The starting design is a 116-residue nanobody directed at prefoldin subunit beta from an Archaeoglobi archaeon, and its predicted complex leaves open how it sits on that target. All structures and outcomes described here come from computational prediction of the binding interface, not from measurement.

The target sequence is: MAARELSPELQHRLQQLQQIYNQLQALISQKTQIELMLRETENALRELEKLGDDAEVYKNLGSIMLRVEKKKLEDELREKKEDLEVRVKTLERQEKKLQERYRTLEEQIRSSMGLGAPSGG

The starting nanobody sequence is: EVQLVESGGGQVETGGSLRLSCQASGSISGIILMAWFRQRPGKEREFVATIFPATGLTTYGSSVKGRFTISRDNAKSTVYLQMNSLKPEDTAVYYCYAYYNGNESWGQGTQVTVSS

Structure prediction before any mutation:
């Protein structure tokens, strides 16, 4: 006994929902990574502020550690912090836009299933 | 690919209750919608209930609204259909459905018979 297929219109909307879901998951992952980098930068700035102006500080470049001036490192980290904050805000706006599209498409799929006023939750 | 196995069908008297289960296995992380459909004798398959796993949003067909409840146990990758206040017109083969990664899967169906 062959199962009834959903309408082509419903299948198309389900494909769209899948695409938005995948995009949203990727964007949330990217935002989480940037937020972690931002927190690490903020922590480094807080620790540097505890040190005296003449403190010896080192920058980790992976294979080497490079001595730098505290003031110069603070300036670099503040600049990095500002860049990361802008990137987080951009990702937040994109996330809100995708969430809105996701919800709208969910409602369209519910309507396409012929269900008047569903009981939501 | 996703495989669906229904269980919980059987015979029950009017006014009784049954709980159907649909266990999904395979590549289940891509499932964005699960649903129950039914086919009554001599009728076309009709929508019963759906759940969107990401949001928990549920929707019901008008003939079962208020009597049936769809739910999901994420830990067991299982969707349930709690059917209360059953009527003879609920007699049907009930099918589980999943949409995932551009594909769809149907279960084999489980018979529900409501006697008067």
């Amino acid at each position: 006994m062959a199962a009834r297929e959903l309408s082509p219109e419903l299948q198309h909307r389900l494909q769209q929902l899948q695409q938005i879901y995948n995009q949203l998951q990727a964007l949330i992952s990217q935002k989480t990574q940037i937020e972690l980098m931002l927190r690490e930068t903020e922590n480094a700035l807080r620790e540097l502020e505890k040190l005296g102006d003449d403190a010896e500080v080192y920058k980790n470049l992976g294979s080497i550690m490079l001595r730098v001036e505290k003031k110069k490192l603070e300036d670099e980290l503040r600049e990095k912090k500002e860049d990361l904050e802008v990137r987080v805000k951009t990702l937040e706006r994109q996330e809100k836009k995708l969430q809105e599209r996701y919800r709208t498409l969910e409602e369209q799929i519910r309507s396409s299933m012929g269900l008047g006023a569903p009981s939501g939750g | 690919e996703v495989q669906l196995v229904e269980s919980g069908g059987g015979q029950v008297e009017t006014g009784g209750s049954l709980r159907l289960s649909c266990q999904a296995s395979g590549s289940i992380s891509g499932i964005i919608l699960m649903a129950w459909f039914r086919q009554r004798p001599g009728k076309e398959r009709e929508f019963v209930a759906t759940i969107f796993p990401a949001t928990g949003l549920t929707t019901y067909g008008s003939s079962v609204k208020g009597r049936f409840t769809i739910s999901r146990d994420n830990a067991k990758s299982t969707v349930y259909l709690q059917m209360n206040s059953l009527k003879p017109e609920d007699t049907a083969v009930y099918y589980c459905y999943a949409y995932y990664n551009g594909n769809e899967s149907w279960g084999q169906g489980t018979q529900v018979t409501v006697s008067s």

Residues are numbered sequentially along each chain, without an antibody numbering scheme. Each variant is made from and compared with the reference, meaning the best design up to that point.

In complex with the target, the L57K+Y97F+Y99L variant is predicted to lose affinity. It places a positive charge in CDR2 and removes two hydroxyls and an aromatic ring from CDR3. Neither this variant nor the starting design can be placed reliably on the target, so no contact explains the loss.

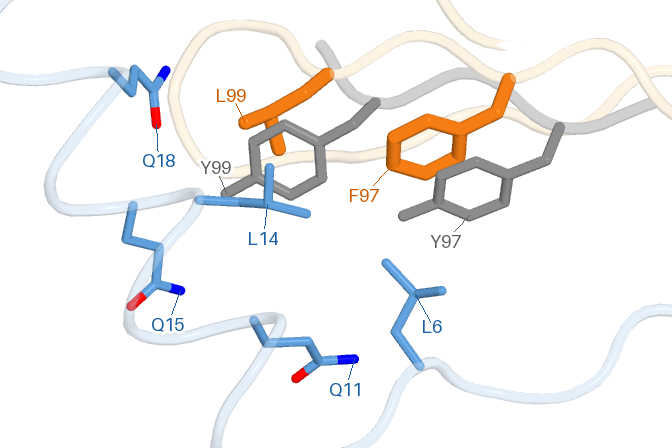
Y99L and Y97F near target Leu6, Leu14 and Gln15, with old side chains in gray, new ones in orange and target residues in blue. Each close-up shows one of several predicted models, with close polar atoms joined by dashes; a bond that most other predictions lack is treated as absent in the text.

The T59H+Y100W variant looks about level with the reference in the prediction. Both mutations enlarge a side chain, introducing an imidazole in CDR2 and an indole in CDR3. The added ring surface does not resolve how the binder sits, and the starting design is retained.

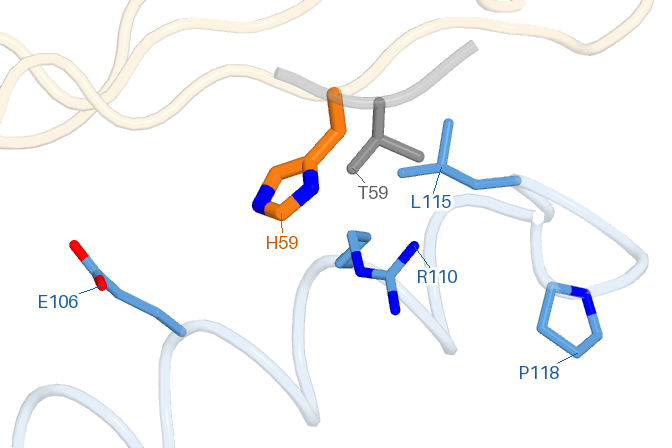
T59H with target Glu106, Arg110, Leu115 and Pro118.

For L33G+L57M, the expectation is weaker binding. Glycine removes a hydrophobic side chain from CDR1 and loosens the backbone, while methionine offers a more flexible counterpart to the CDR2 leucine. With the orientation still uncertain, the loss cannot be traced to either mutation.

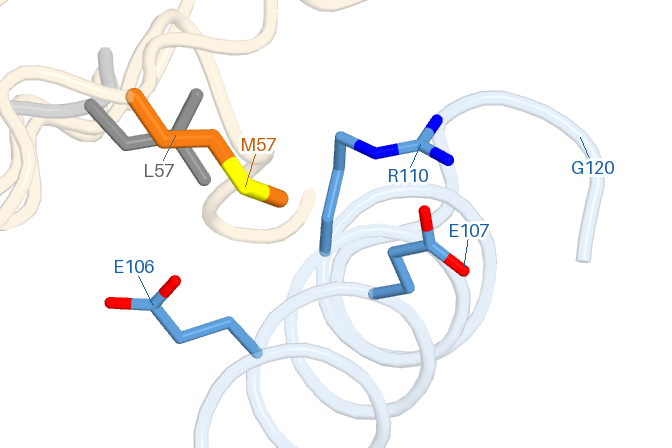
L57M with target Glu106, Glu107 and Arg110.

Applied to the reference, G30Y+T58Q+N101Q is computed to be neutral for binding. All three loops gain bulk, through an aromatic ring in CDR1 and longer polar side chains in CDR2 and CDR3. No dependable interface emerges, and the mutations are set aside.

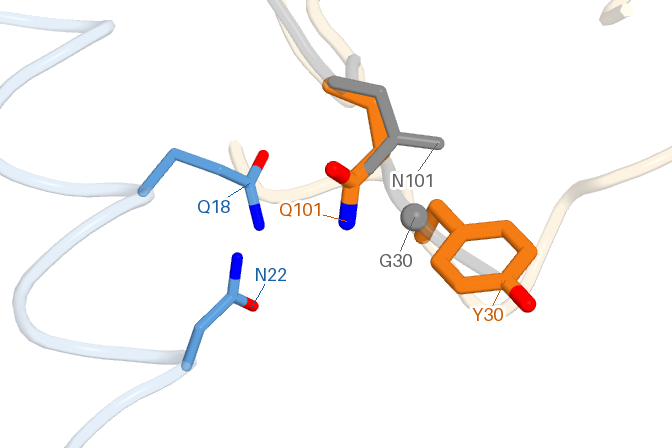
N101Q and G30Y near target Gln18 and Asn22.

The L33S+F52V+T55K combination seems to hurt predicted binding. It reduces hydrophobic surface at two binder positions and adds a charge at a third. There may simply be less nonpolar surface available to bury, although no trustworthy contacts exist to test that reading.

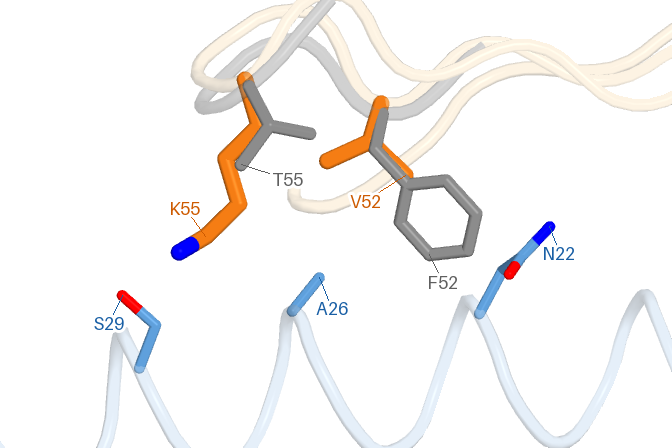
F52V and T55K near target Asn22, Ala26 and Ser29, with the old binder laid onto the new pose.

The L33M+E104Q variant is predicted to enhance affinity, and it becomes the reference. The nanobody now adopts a defined pose, in which its Met33 lies against Leu14 and Met113, two helical residues far apart in the target sequence. Binder Gln104 only grazes Glu5 and Leu6 in the target's N-terminal loop. An unbranched methionine may fit the hydrophobic patch better than leucine, and the neutral glutamine may relieve repulsion from target Glu5. Because the mutations arrive together, neither can be given the credit.

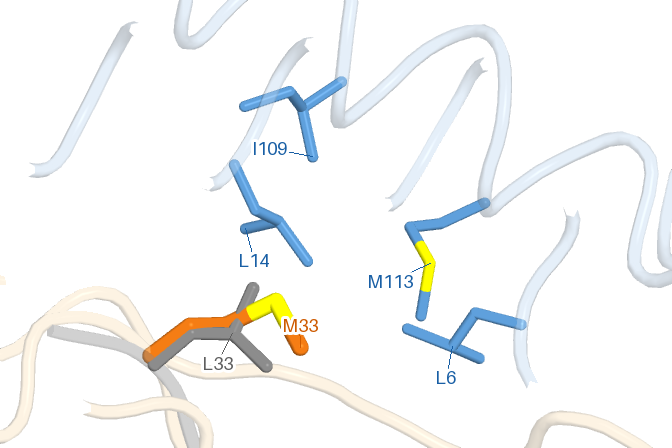
L33M among target Leu6, Leu14, Ile109 and Met113.

In the prediction, M33V+F52R+T58E looks like a large step backward, and the defined pose is lost. In the reference, binder Phe52 rests on target Leu17, Glu106 and Ile109, while binder Thr58 only brushes target Arg110. Arginine would bring a charge into a largely nonpolar site, and valine lacks the reach of methionine. Either could outweigh any attraction between the new glutamate and target Arg110.

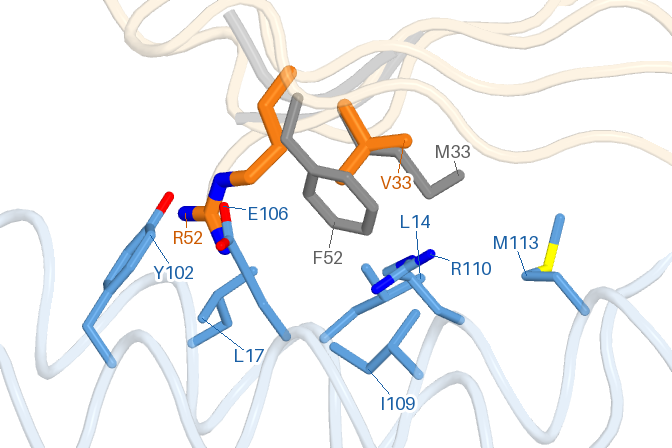
F52R and M33V near target Leu14, Leu17, Ile109 and Met113, with the variant laid onto the earlier design's pose.

For I32L, the predicted result is poorer binding. Binder Ile32 sits against Leu14, Leu17, Gln18 and Tyr21 along one face of a target helix. Leucine keeps most of these partners but exchanges target Leu14 for Tyr102. Since the two side chains are isomers, the result suggests that the position of the branch matters here as well as hydrophobicity.

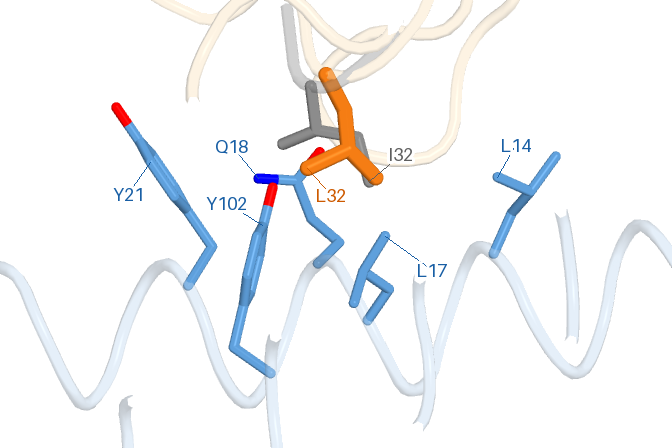
I32L with target Leu14, Leu17, Gln18, Tyr21 and Tyr102.

Introduced into the reference, I32R strongly disfavors binding in the model. The binder no longer has a reliable placement. The isoleucine it replaces covers target Leu14 and Leu17, which offer nothing to compensate a buried guanidinium group, so the long, charged side chain is probably incompatible with this surface.

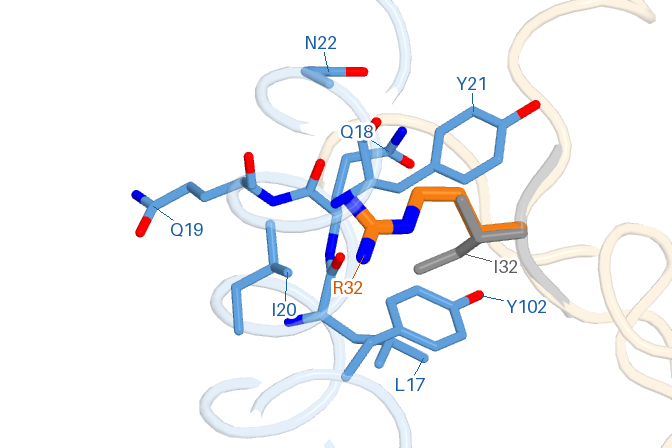
I32R near target Leu17, Gln18, Tyr21 and Tyr102, with the variant laid onto the earlier design's pose.

The S29Y+F52Y+Y97D combination appears to hurt modelled binding severely, leaving the orientation unresolved. In the reference, binder Ser29 makes only glancing contact with target Tyr21, whereas binder Phe52 covers target Leu17 and Ile109 and binder Tyr97 leans on target Leu6. A hydroxyl at the first hydrophobic site and a carboxylate at the second are both plausible liabilities, but their effects are not separated.

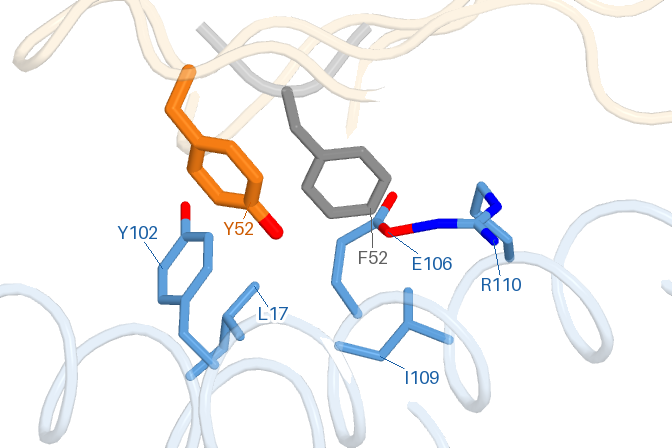
F52Y with target Leu17, Glu106, Ile109 and Arg110.

The S29R+G102P variant is predicted to reduce affinity sharply. Binder Ser29 and Gly102 merely skim target Tyr21 and Gln18, respectively, so their contacts do not explain why the pose is lost. Proline restricts the backbone where glycine permits unusual angles, and it may distort CDR3, although the arginine could also contribute.

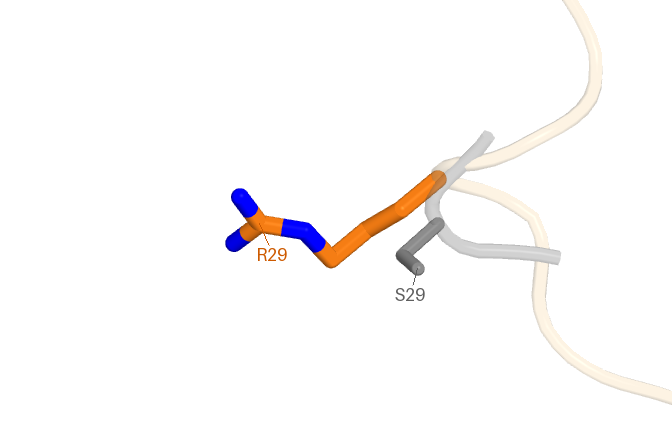
S29R, with no target residue close enough to be drawn.

The T55S+Y97N variant looks like a setback for computed binding. Binder Ser55 preserves the hydrogen bond to target Glu106 but loses the packing that threonine makes against that residue and target Tyr102. Binder Asn97 likewise gives up the contact with target Leu6. Framework Phe47 gains a contact with target Ala117, which apparently does not make up for the missing methyl group and ring.

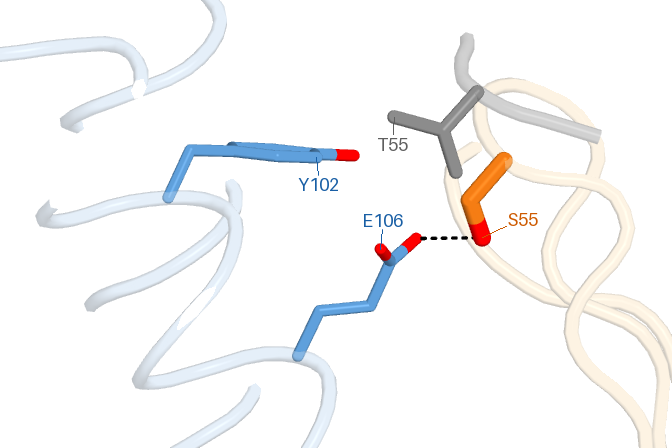
T55S beside target Tyr102 and Glu106.

For F52L+A54G, the expectation is much weaker binding, and no clear pose survives. Leucine replaces the broad ring that lies on target Leu17 and Ile109, and glycine removes the methyl group with which binder Ala54 meets target Tyr21 and Tyr102. Neither mutation adds a charge, which suggests that CDR2 depends on filling space here, and perhaps on backbone rigidity.

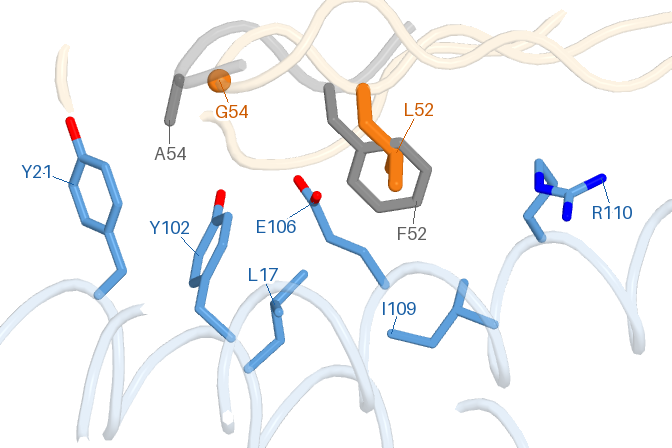
F52L and A54G near target Leu17, Tyr21, Tyr102 and Ile109.

Applied to the reference, G30D+G102R is predicted to disfavor binding. Both binder glycines lie at the margin of target Gln18, and once they are replaced the placement becomes uncertain. Charged side chains may crowd this approach or alter the loop conformations, but such light contacts give little basis for a firm explanation.

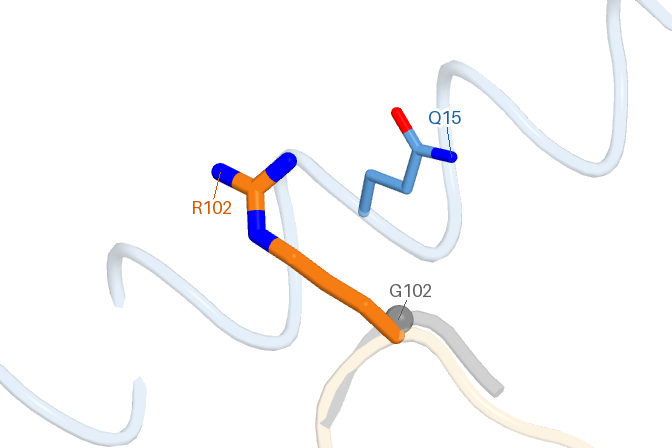
G102R near target Gln15.

The Y97F+Y99F pair seems to make little difference to predicted binding. Binder Phe97 still meets target Leu6, and binder Phe99 still covers target Leu14 and Gln15, although the tyrosine's hydrogen bond to the Gln15 backbone is gone. Elsewhere, binder Gln104 gains packing against target Leu6 and a hydrogen bond to target Gln11, while binder Leu57 loses its contact with target Arg110. The rings appear to matter more than the hydroxyls, though these shifts may mask a cost. The reference keeps both tyrosines.

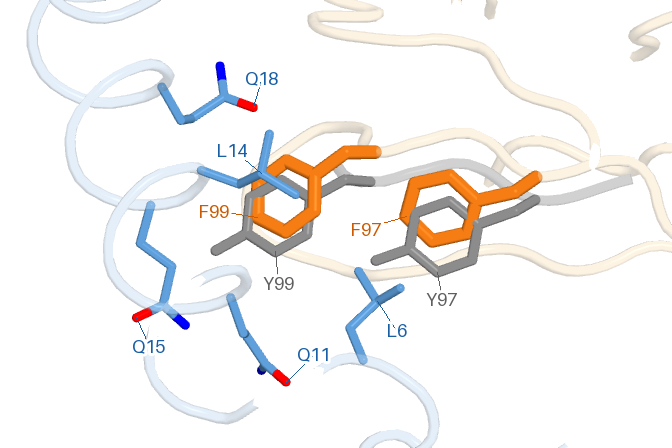
Y99F and Y97F with target Leu6, Gln11, Leu14 and Gln15.

In the modelled complex, I32F+A54D lowers affinity, and the binder cannot be positioned with confidence. Phenylalanine may be too bulky for the site that binder Ile32 occupies between target Leu14 and Tyr21. Aspartate, meanwhile, puts a charge where alanine touches the rings of target Tyr21 and Tyr102. Either mutation could account for the decline.

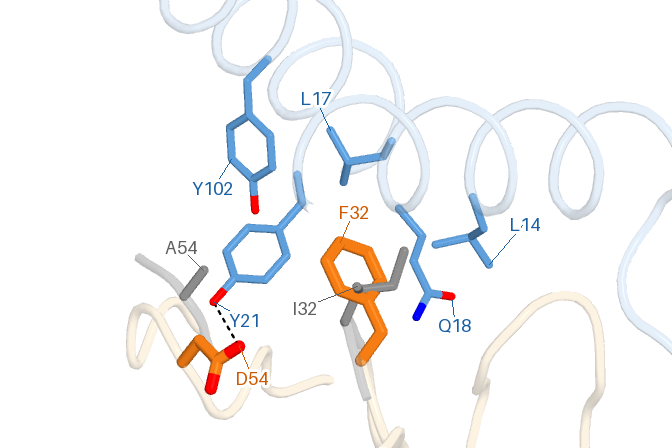
I32F and A54D near target Leu14, Leu17, Tyr21 and Tyr102.

The L57A variant looks like an improvement in predicted binding and is carried forward as the reference. Binder Leu57 lies against target Glu106 and Arg110, whereas alanine retains only the arginine contact. Contacts alone therefore do not explain the gain. One possibility is that a bulky hydrophobic group suits these charged residues poorly, and that a methyl group leaves them more room to settle and remain solvated.

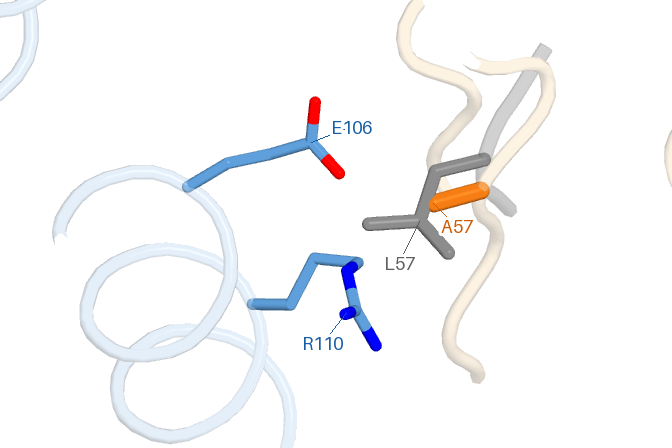
L57A beside target Glu106 and Arg110.

For I28V+A54Y+Y100N, the prediction is better binding, and the variant becomes the reference. Where binder Ala54 touches only target Tyr102 in the preceding design, Tyr54 lies against target Tyr21, Leu24 and Tyr102 and forms a hydrogen bond to target Gln99. Binder position 28 has no persistent target contact before or after, and position 100 stays at the fringe of target Gln18. Binder Asn101, however, gains packing against that glutamine and a hydrogen bond to target Asn22, and binder Gln104 gains a hydrogen bond to target Gln11. The new tyrosine is the most visible explanation, but an adjustment of CDR3 may share the credit.

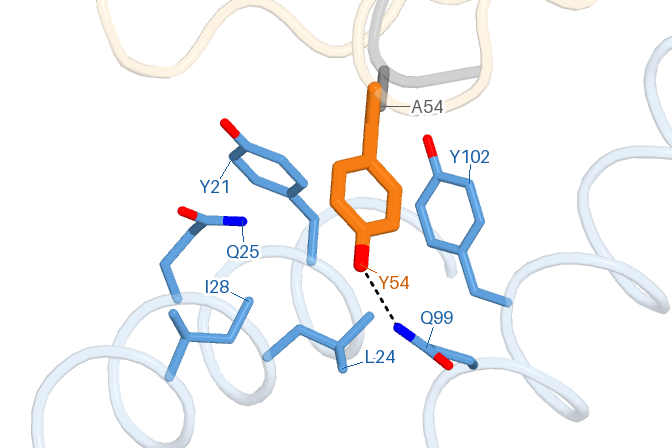
A54Y among target Tyr21, Leu24, Gln99 and Tyr102.

The best design overall carries I28V+L33M+A54Y+L57A+Y100N+E104Q. It is predicted to bind far better than the starting design, although its interface is modelled with only moderate confidence.

Its sequence is: EVQLVESGGGQVETGGSLRLSCQASGSVSGIIMMAWFRQRPGKEREFVATIFPYTGATTYGSSVKGRFTISRDNAKSTVYLQMNSLKPEDTAVYYCYAYNNGNQSWGQGTQVTVSS

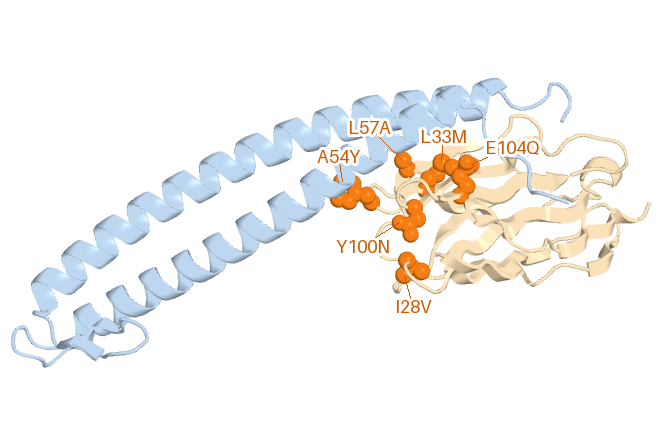
The whole final complex, with the target in pale blue, the binder in pale orange and the side chains that differ from the start as orange spheres.

Taken together, the predictions favor a binder that covers the target's hydrophobic helical surface, formed by Leu14, Leu17, Tyr21, Tyr102, Ile109 and Met113, with closely fitting side chains. On the binder, this means isoleucine at position 32, where even leucine does worse. It also appears to mean methionine at 33, phenylalanine at 52 and tyrosine at 54, although these preferences rest on combined mutations. Beside target Glu106 and Arg110, the favored binder residues are compact: threonine at 55, which both packs and hydrogen bonds, and alanine at 57.

Around this core, the models favor aromatic rings at binder positions 97 and 99, against target Leu6 and Leu14, with tyrosines and phenylalanines performing about equally. Neutral amides at binder positions 101 and 104 supply hydrogen bonds to target Gln18, Asn22 and Gln11. The unmutated framework also takes part, with Phe37 on target Leu6, Phe47 on target Met113, Trp106 on target Ala3, and Glu44 in a salt bridge with target Arg4. The predictions argue against charged residues at the hydrophobic contacts, most clearly at binder position 32. With less certainty, they also discourage shrinking binder residues 33, 52, 54 or 97, and replacing binder Gly102 with proline or arginine.